Side chain choices for a nanobody on a basic strand of a MoaD/ThiS family protein

The target is a MoaD/ThiS family protein from Thermoprotei, a family of small sulfur carriers with a ubiquitin-like fold. The chemical problem is an exposed strand crowded with arginine, lysine and histidine, with a few greasy side chains in between. A binder has to answer the positive charge and still find something to pack on. Structures and outcomes alike are computed here, not measured, so whether any of these designs really binds is unknown.

Target sequence: MLSSTARRKSLIEILVLPDRVKHKINTDKIKVKELVERIKGDLESLAILVNGKLVEDPDSTIEKRDKVVVIRQATGGI
Starting nanobody: QVQLQESGGGLVQPGGSLRLSCAASGTISKDADLGWYRQAPGKERELVASISGDDFTAYAESVEGRFTISRDNVKNTLYLQMNSLKPEDTAMYYCRDNDRGSWGQGTQVTVSS

Here is the predicted structure of the unmutated complex.
Amino acid sequence: MLSSTARRKSLIEILVLPDRVKHKINTDKIKVKELVERIKGDLESLAILVNGKLVEDPDSTIEKRDKVVVIRQATGGI
Amino acid sequence: QVQLQESGGGLVQPGGSLRLSCAASGTISKDADLGWYRQAPGKERELVASISGDDFTAYAESVEGRFTISRDNVKNTLYLQMNSLKPEDTAMYYCRDNDRGSWGQGTQVTVSS
Repeated sequence: MLSSTARRKSLIEILVLPDRVKHKINTDKIKVKELVERIKGDLESLAILVNGKLVEDPDSTIEKRDKVVVIRQATGGI
Repeated sequence: QVQLQESGGGLVQPGGSLRLSCAASGTISKDADLGWYRQAPGKERELVASISGDDFTAYAESVEGRFTISRDNVKNTLYLQMNSLKPEDTAMYYCRDNDRGSWGQGTQVTVSS
């Protein structure tokens, strides 16, 4: 029996704006480049905030308990 | 061509539950990006939840914690379990194969006190 009476989030949660969609990825950690691929974006069109700080390195690691917000940016604006 | 058929909608009181089903007429890949969308009168169709493979789900923040998306790859069926329903959940609910762009016909969910 693997049972534990106390459970913590085992998922990485990412809030994507402006649509306010929360993504849940069943893993302990993920690289920024993999996150970008999974949400079908590209790094040039996203602003990725981890714990309130902008992250630009595609090899940076996001872990469970990190507060992740991704902002989709309108490229070109026309 | 895969055709999609939703069912399970209806009238329910606030706080109630419904389970929506979306049956596919053909085999859907286990990695397919499948989703539930909803459209209330006068509003744009919005994503409610999606699932891709075993390890990636997404939820509109307004339903997170109340709705659960799942799928049965043997039955080629996508599900949406909707708990703690609120009047603002009232909408036509559509299933979609996001890879193919295929839509179902929709099933109405009405939450009324």

Numbering is sequential along each chain, not a standard antibody scheme. In the starting model, the binder's CDR2 and the framework just after it run along target residues 20 to 26. Binder Asp55, Thr57, Tyr59 and Glu61 make backbone-to-backbone hydrogen bonds with target Asn26, Lys24, Lys22 and Arg20. Binder Glu61 and Glu64 also form salt bridges with target Arg20 and Lys24, and binder Leu47 packs against target Val21. This is the first incumbent.

The first design carries A58W/Y59F. Relative to the incumbent, A58W/Y59F is predicted to make the nanobody a far poorer binder of the target. Both positions are in CDR2. Ala58 rests on target His23, while Tyr59 packs on Lys24 and pairs through its backbone with Lys22. The variant has no reliable modelled placement. Trp may simply be too big for a spot that held Ala, but the pair can't be separated. The starting design stays.

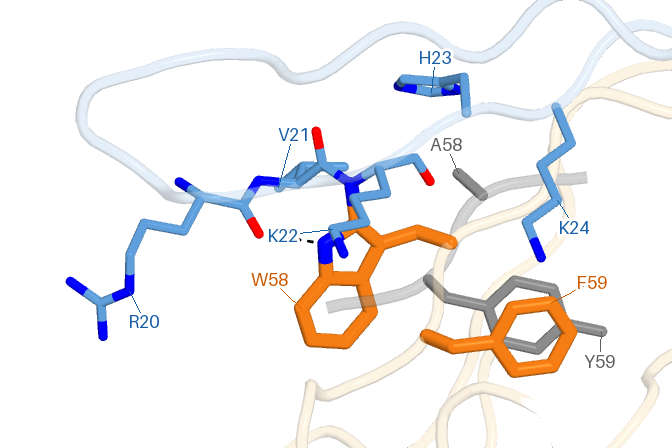
Close-up of A58W/Y59F, old side chains gray and new ones orange, with target Arg20, Val21, Lys22, His23 and Lys24 in blue. Each close-up shows one of several predicted models, with close polar atoms joined by dashes; the text goes by what most predictions agree on, which may be fewer bonds.

Next is K30R/T57I. If you make K30R/T57I in this binder, predicted binding stays about put. Residue 30, in CDR1, has no steady target contact before or after. Residue 57, in CDR2, keeps its backbone hydrogen bond with target Lys24, which probably explains why so little changes. The incumbent is kept.

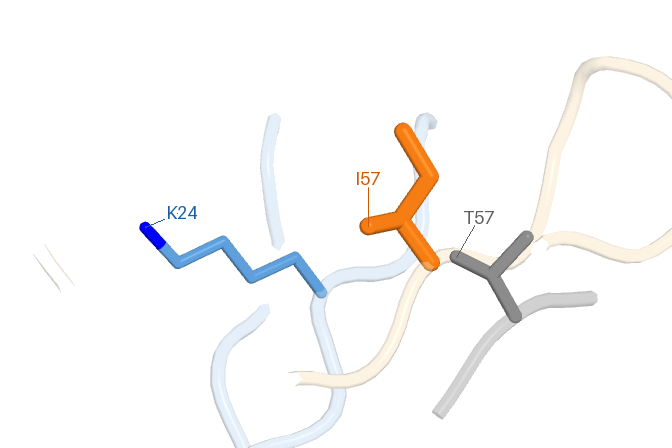
Close-up of T57I beside target Lys24.

Now A58I by itself. Regarding the target, the A58I variant is predicted to be a far worse binder than the incumbent. The small Ala58 contact with target His23 gives way to a pose the model can't pin down. Ile is bulkier and just as nonpolar, so crowding is a reasonable guess, though the contacts don't prove it. Ala58 remains.

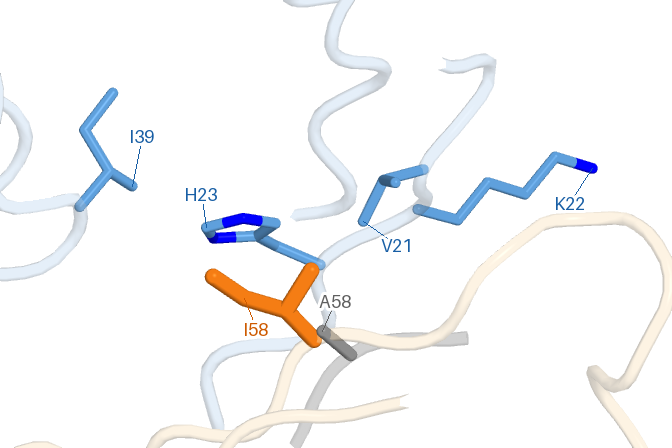
Close-up of A58I with target Val21, Lys22, His23 and Ile39.

The following design is D33S, in CDR1. The binder with D33S should, by prediction, bind the target far less avidly than the incumbent. Asp33 forms a salt bridge with target Lys40. Ser has no charge to offer that lysine, and the variant's placement is not trustworthy. Losing the charge pair is the likely reason. Asp33 stays.

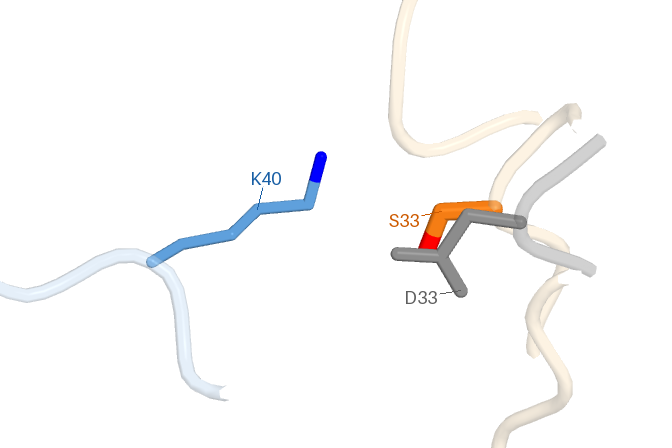
Close-up of D33S with target Lys40.

D55N/Y59Q alters two CDR2 positions. Relative to the incumbent, D55N/Y59Q probably binds about the same, according to the model. Asn55 gives up the salt bridge with target Arg38 but keeps the backbone hydrogen bond with Asn26. Gln59 keeps the backbone bond with Lys22 but no longer packs on Lys24, and binder Glu64 loses its packing there too. The surviving backbone pairing may compensate. Neither substitution is carried forward.

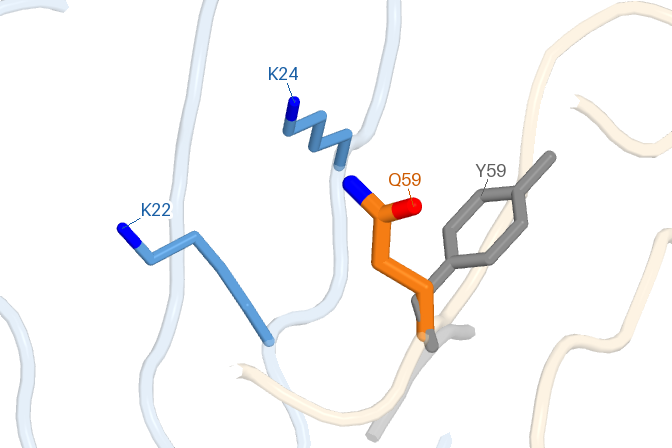
Close-up of Y59Q with target Lys22 and Lys24.

D33E/A58I comes next. Computationally, the binder carrying D33E/A58I binds very unfavorably compared with the incumbent. Asp33's salt bridge with target Lys40 and Ala58's packing on His23 are both replaced by an uncertain pose. A58I is already predicted to be this damaging alone, so the design says little about Glu at 33. The incumbent is unchanged.

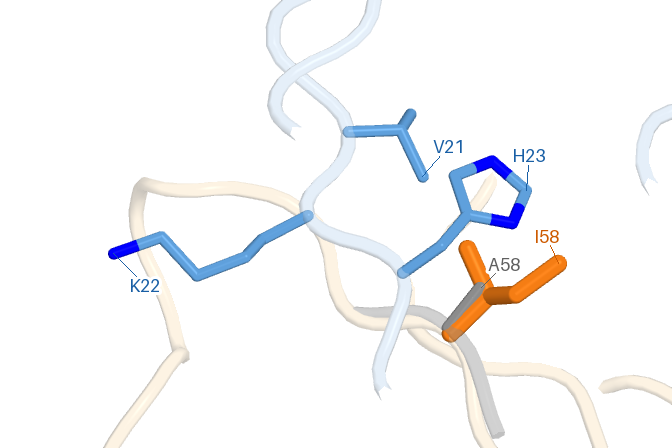
Close-up of A58I from the D33E/A58I design, laid onto the earlier design's pose, with target Val21, Lys22 and His23.

F56R changes the CDR2 aromatic that packs on target His23, Ile25 and Arg38. Relative to the incumbent, F56R is predicted to make the nanobody a far poorer binder of the target. No dependable placement remains. Arg removes the aromatic ring and brings positive charge toward a target surface that already has plenty, which plausibly accounts for the drop. Phe56 is retained.

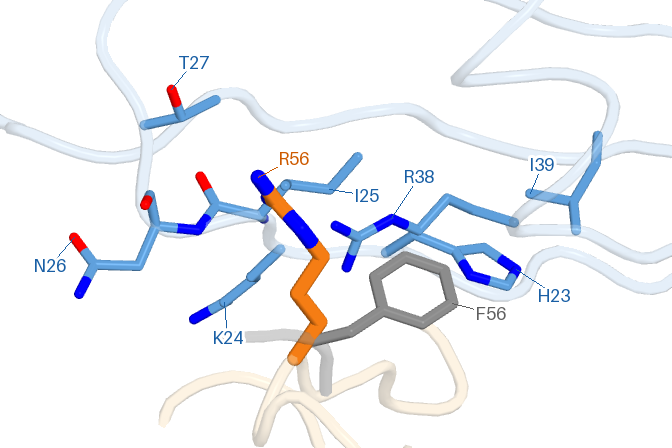
Close-up of F56R, laid onto the earlier design's pose, with target His23, Lys24, Ile25, Asn26, Thr27, Arg38 and Ile39.

Back to position 58, this time with A58T. If you make A58T in this binder, predicted binding to the target goes up. Where Ala58 only packs on target His23, Thr58 packs on both Val21 and His23 and hydrogen-bonds to His23. Binder Leu47 loses its packing on Val21 in exchange. A compact side chain with a hydroxyl seems to suit this spot. A58T is carried forward, and this is the new incumbent.

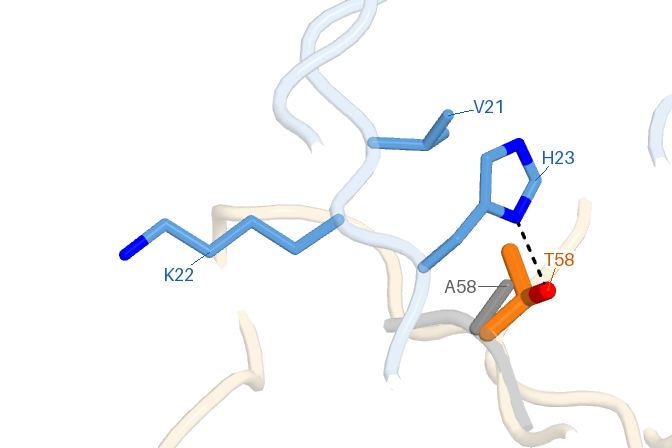
Close-up of A58T with target Val21, Lys22 and His23.

D55E keeps the negative charge but lengthens the side chain. Regarding the target, the D55E variant is predicted to be a worse binder than the incumbent. Asp55 has a backbone hydrogen bond with target Asn26 and a salt bridge with Arg38. Glu55 loses both and makes only slight contact with Lys24 and Asn26. The extra length probably fits poorly here. Asp55 stays.

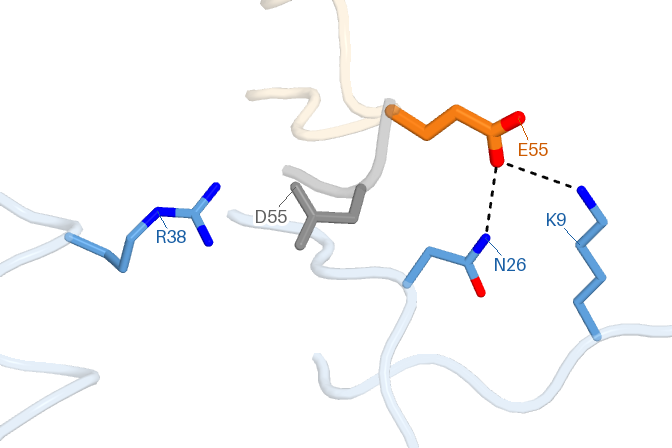
Close-up of D55E with target Lys9, Asn26 and Arg38.

F56L/T58L puts Leu at two CDR2 positions. The binder with F56L/T58L should, by prediction, bind the target far less avidly than the incumbent. Phe56's packing on target His23, Ile25 and Arg38 and Thr58's contacts with Val21 and His23 all give way to an unsettled pose. The design swaps an aromatic ring and a hydroxyl for plain greasy chains, and the model can't say which loss matters more. Both are dropped.

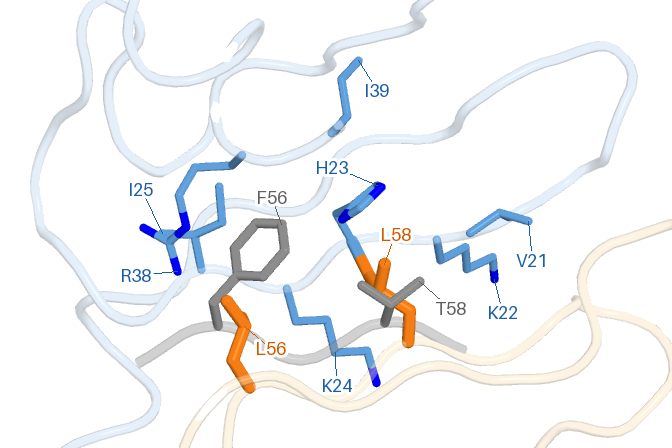
Close-up of F56L/T58L with target Val21, Lys22, His23, Lys24, Ile25, Arg38 and Ile39.

T58Y asks whether a larger hydroxyl-bearing side chain works at 58. Relative to the incumbent, T58Y probably binds far worse, according to the model. Thr58's packing on target Val21 and His23 and its hydrogen bond to His23 are replaced by no clear placement. Tyr also has a hydroxyl, so size is the likelier problem. Thr58 is kept.

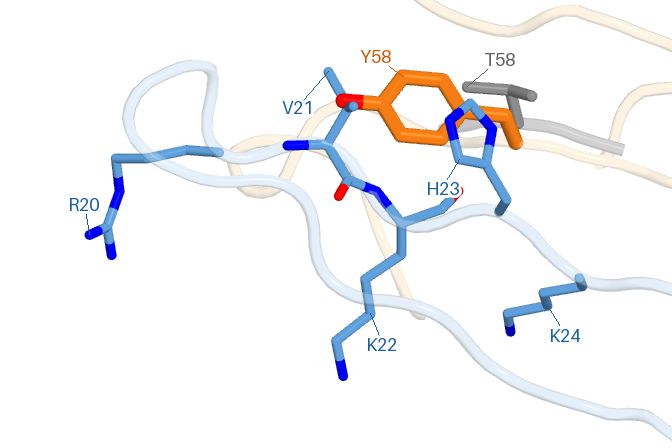
Close-up of T58Y, laid onto the earlier design's pose, with target Arg20, Val21, Lys22, His23 and Lys24.

F56Q/T57D makes two neighboring CDR2 residues more polar. Computationally, the binder carrying F56Q/T57D binds very unfavorably compared with the incumbent. Phe56 packs on target His23, Ile25 and Arg38, and Thr57 pairs through its backbone with Lys24; neither contact can be relied on in the variant. Gln lacks the aromatic surface, which may matter, but the effects of the two substitutions can't be told apart. Neither is adopted.

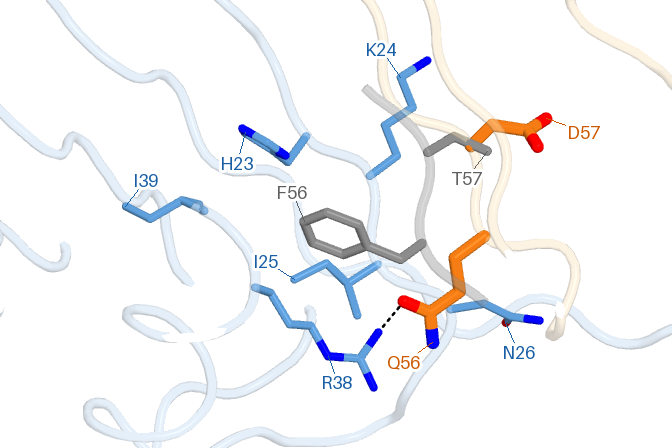
Close-up of F56Q/T57D with target His23, Lys24, Ile25, Asn26, Arg38 and Ile39.

F56I tests a nonpolar, non-aromatic side chain alone. Relative to the incumbent, F56I is predicted to make the nanobody a far poorer binder of the target. Phe56's packing on target His23, Ile25 and Arg38 is replaced by an unreliable pose. Ile is still greasy, so the missing ring looks like the issue. Phe56 remains.

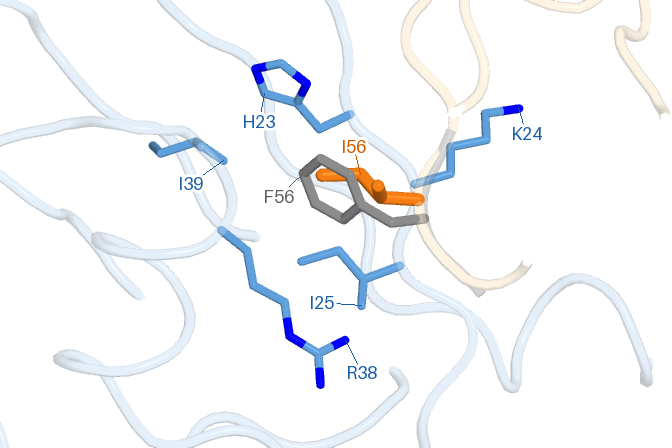
Close-up of F56I with target His23, Lys24, Ile25, Arg38 and Ile39.

D54E/F56Y is another CDR2 pair. If you make D54E/F56Y in this binder, predicted binding to the target goes up. Residue 54 has no steady target contact either way. Tyr56 keeps Phe's packing on target His23, Ile25 and Arg38 and adds hydrogen bonds to His23 and to the backbone of Arg38. Leu47 packs on Val21 again, while Thr58 loses its hydrogen bond to His23. The added hydroxyl is the plausible source of the gain, though F56Y was not tried alone. Both substitutions are carried forward.

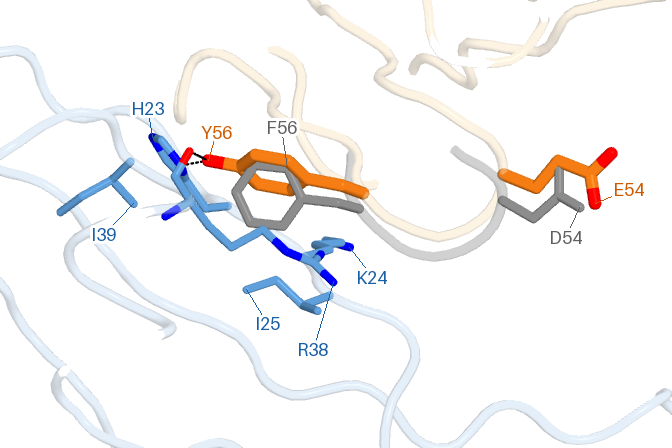
Close-up of D54E/F56Y with target His23, Lys24, Ile25, Arg38 and Ile39.

D55V/T57L trades two polar CDR2 side chains for greasy ones. Regarding the target, the D55V/T57L variant is predicted to be a worse binder than the incumbent. Both backbone hydrogen bonds survive, with Val55 packing on target Asn26 and Leu57 on Lys24. But the salt bridge from Asp55 to Arg38 is gone, and Tyr56 loses its hydrogen bond and packing with His23, although Thr58 regains a hydrogen bond there. Those losses may outweigh the new packing. The incumbent holds.

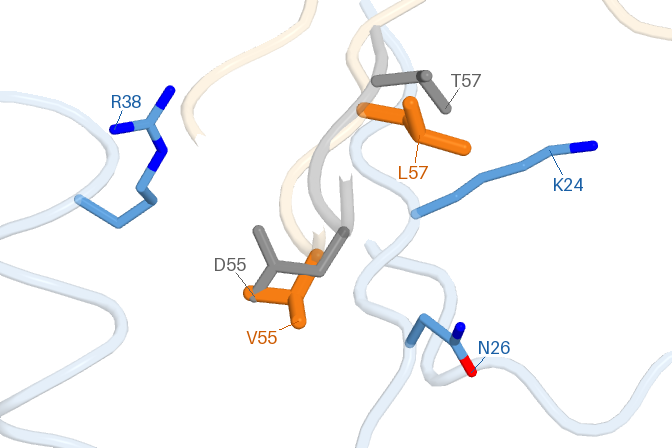
Close-up of D55V/T57L with target Lys24, Asn26 and Arg38.

S52P/T57W also sits in CDR2. The binder with S52P/T57W should, by prediction, bind the target more avidly than the incumbent. Residue 52 has no steady target contact before or after. Trp57 keeps the backbone hydrogen bond with target Lys24 and now packs on Leu11, Lys24 and Asn26. Asp55 gains packing on Asn26 but loses its salt bridge with Arg38. Trp's broad surface probably helps, though the pair was not split. Both substitutions are carried forward.

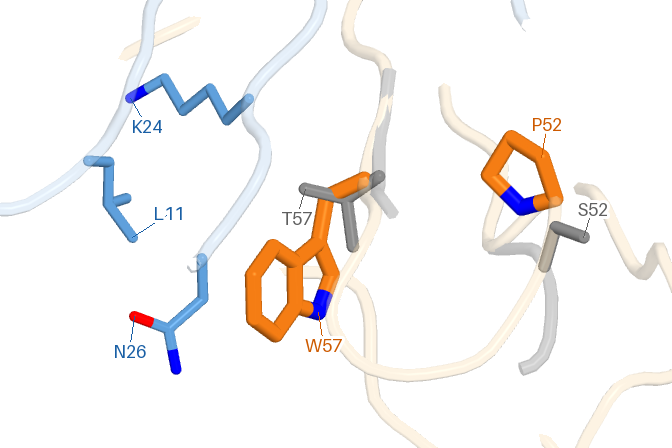
Close-up of S52P/T57W with target Leu11, Lys24 and Asn26.

That last design is the overall best, predicted to be far better than the start. It combines S52P, D54E, F56Y, T57W and A58T.

Final nanobody: QVQLQESGGGLVQPGGSLRLSCAASGTISKDADLGWYRQAPGKERELVASIPGEDYWTYAESVEGRFTISRDNVKNTLYLQMNSLKPEDTAMYYCRDNDRGSWGQGTQVTVSS

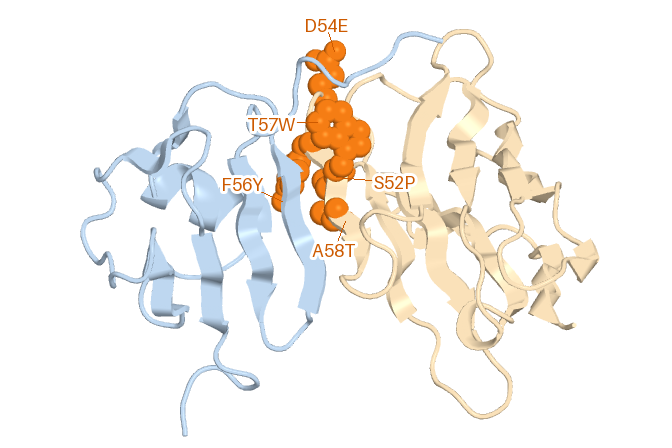
The whole final complex, target pale blue and binder pale orange, with the side chains that differ from the start as orange spheres.

So what does this target want from a binder? The predictions favor an aromatic at 56, ideally Tyr, against target His23, Ile25 and Arg38; Arg and Ile each fail there alone, and Leu and Gln fail in pairs. At 58 they favor something small, with Thr ahead of Ala. Avoid Ile and Tyr there, and probably Trp and Leu, which were seen only in pairs.

Position 57 is more tolerant, since its backbone bond with target Lys24 survives several side chains. Trp looks best, with the caveat that it arrived alongside S52P. At 55, keep Asp: Glu is predicted to be worse, and Val is in a worse pair. The salt bridge with Arg38 is not essential, though, because the D55N pair holds level and the best design lacks that bridge.

Keep Asp33 as well. Ser is predicted to be very costly there, even though the Asp33 contact with target Lys40 is not among the final design's main contacts. Tyr59 packs on Lys24, but Gln was tolerated in a pair, so its side chain may be negotiable. Glu61 and Glu64 were never varied; their salt bridges with target Arg20 and Lys24 suit this basic strand and are sensible to leave alone.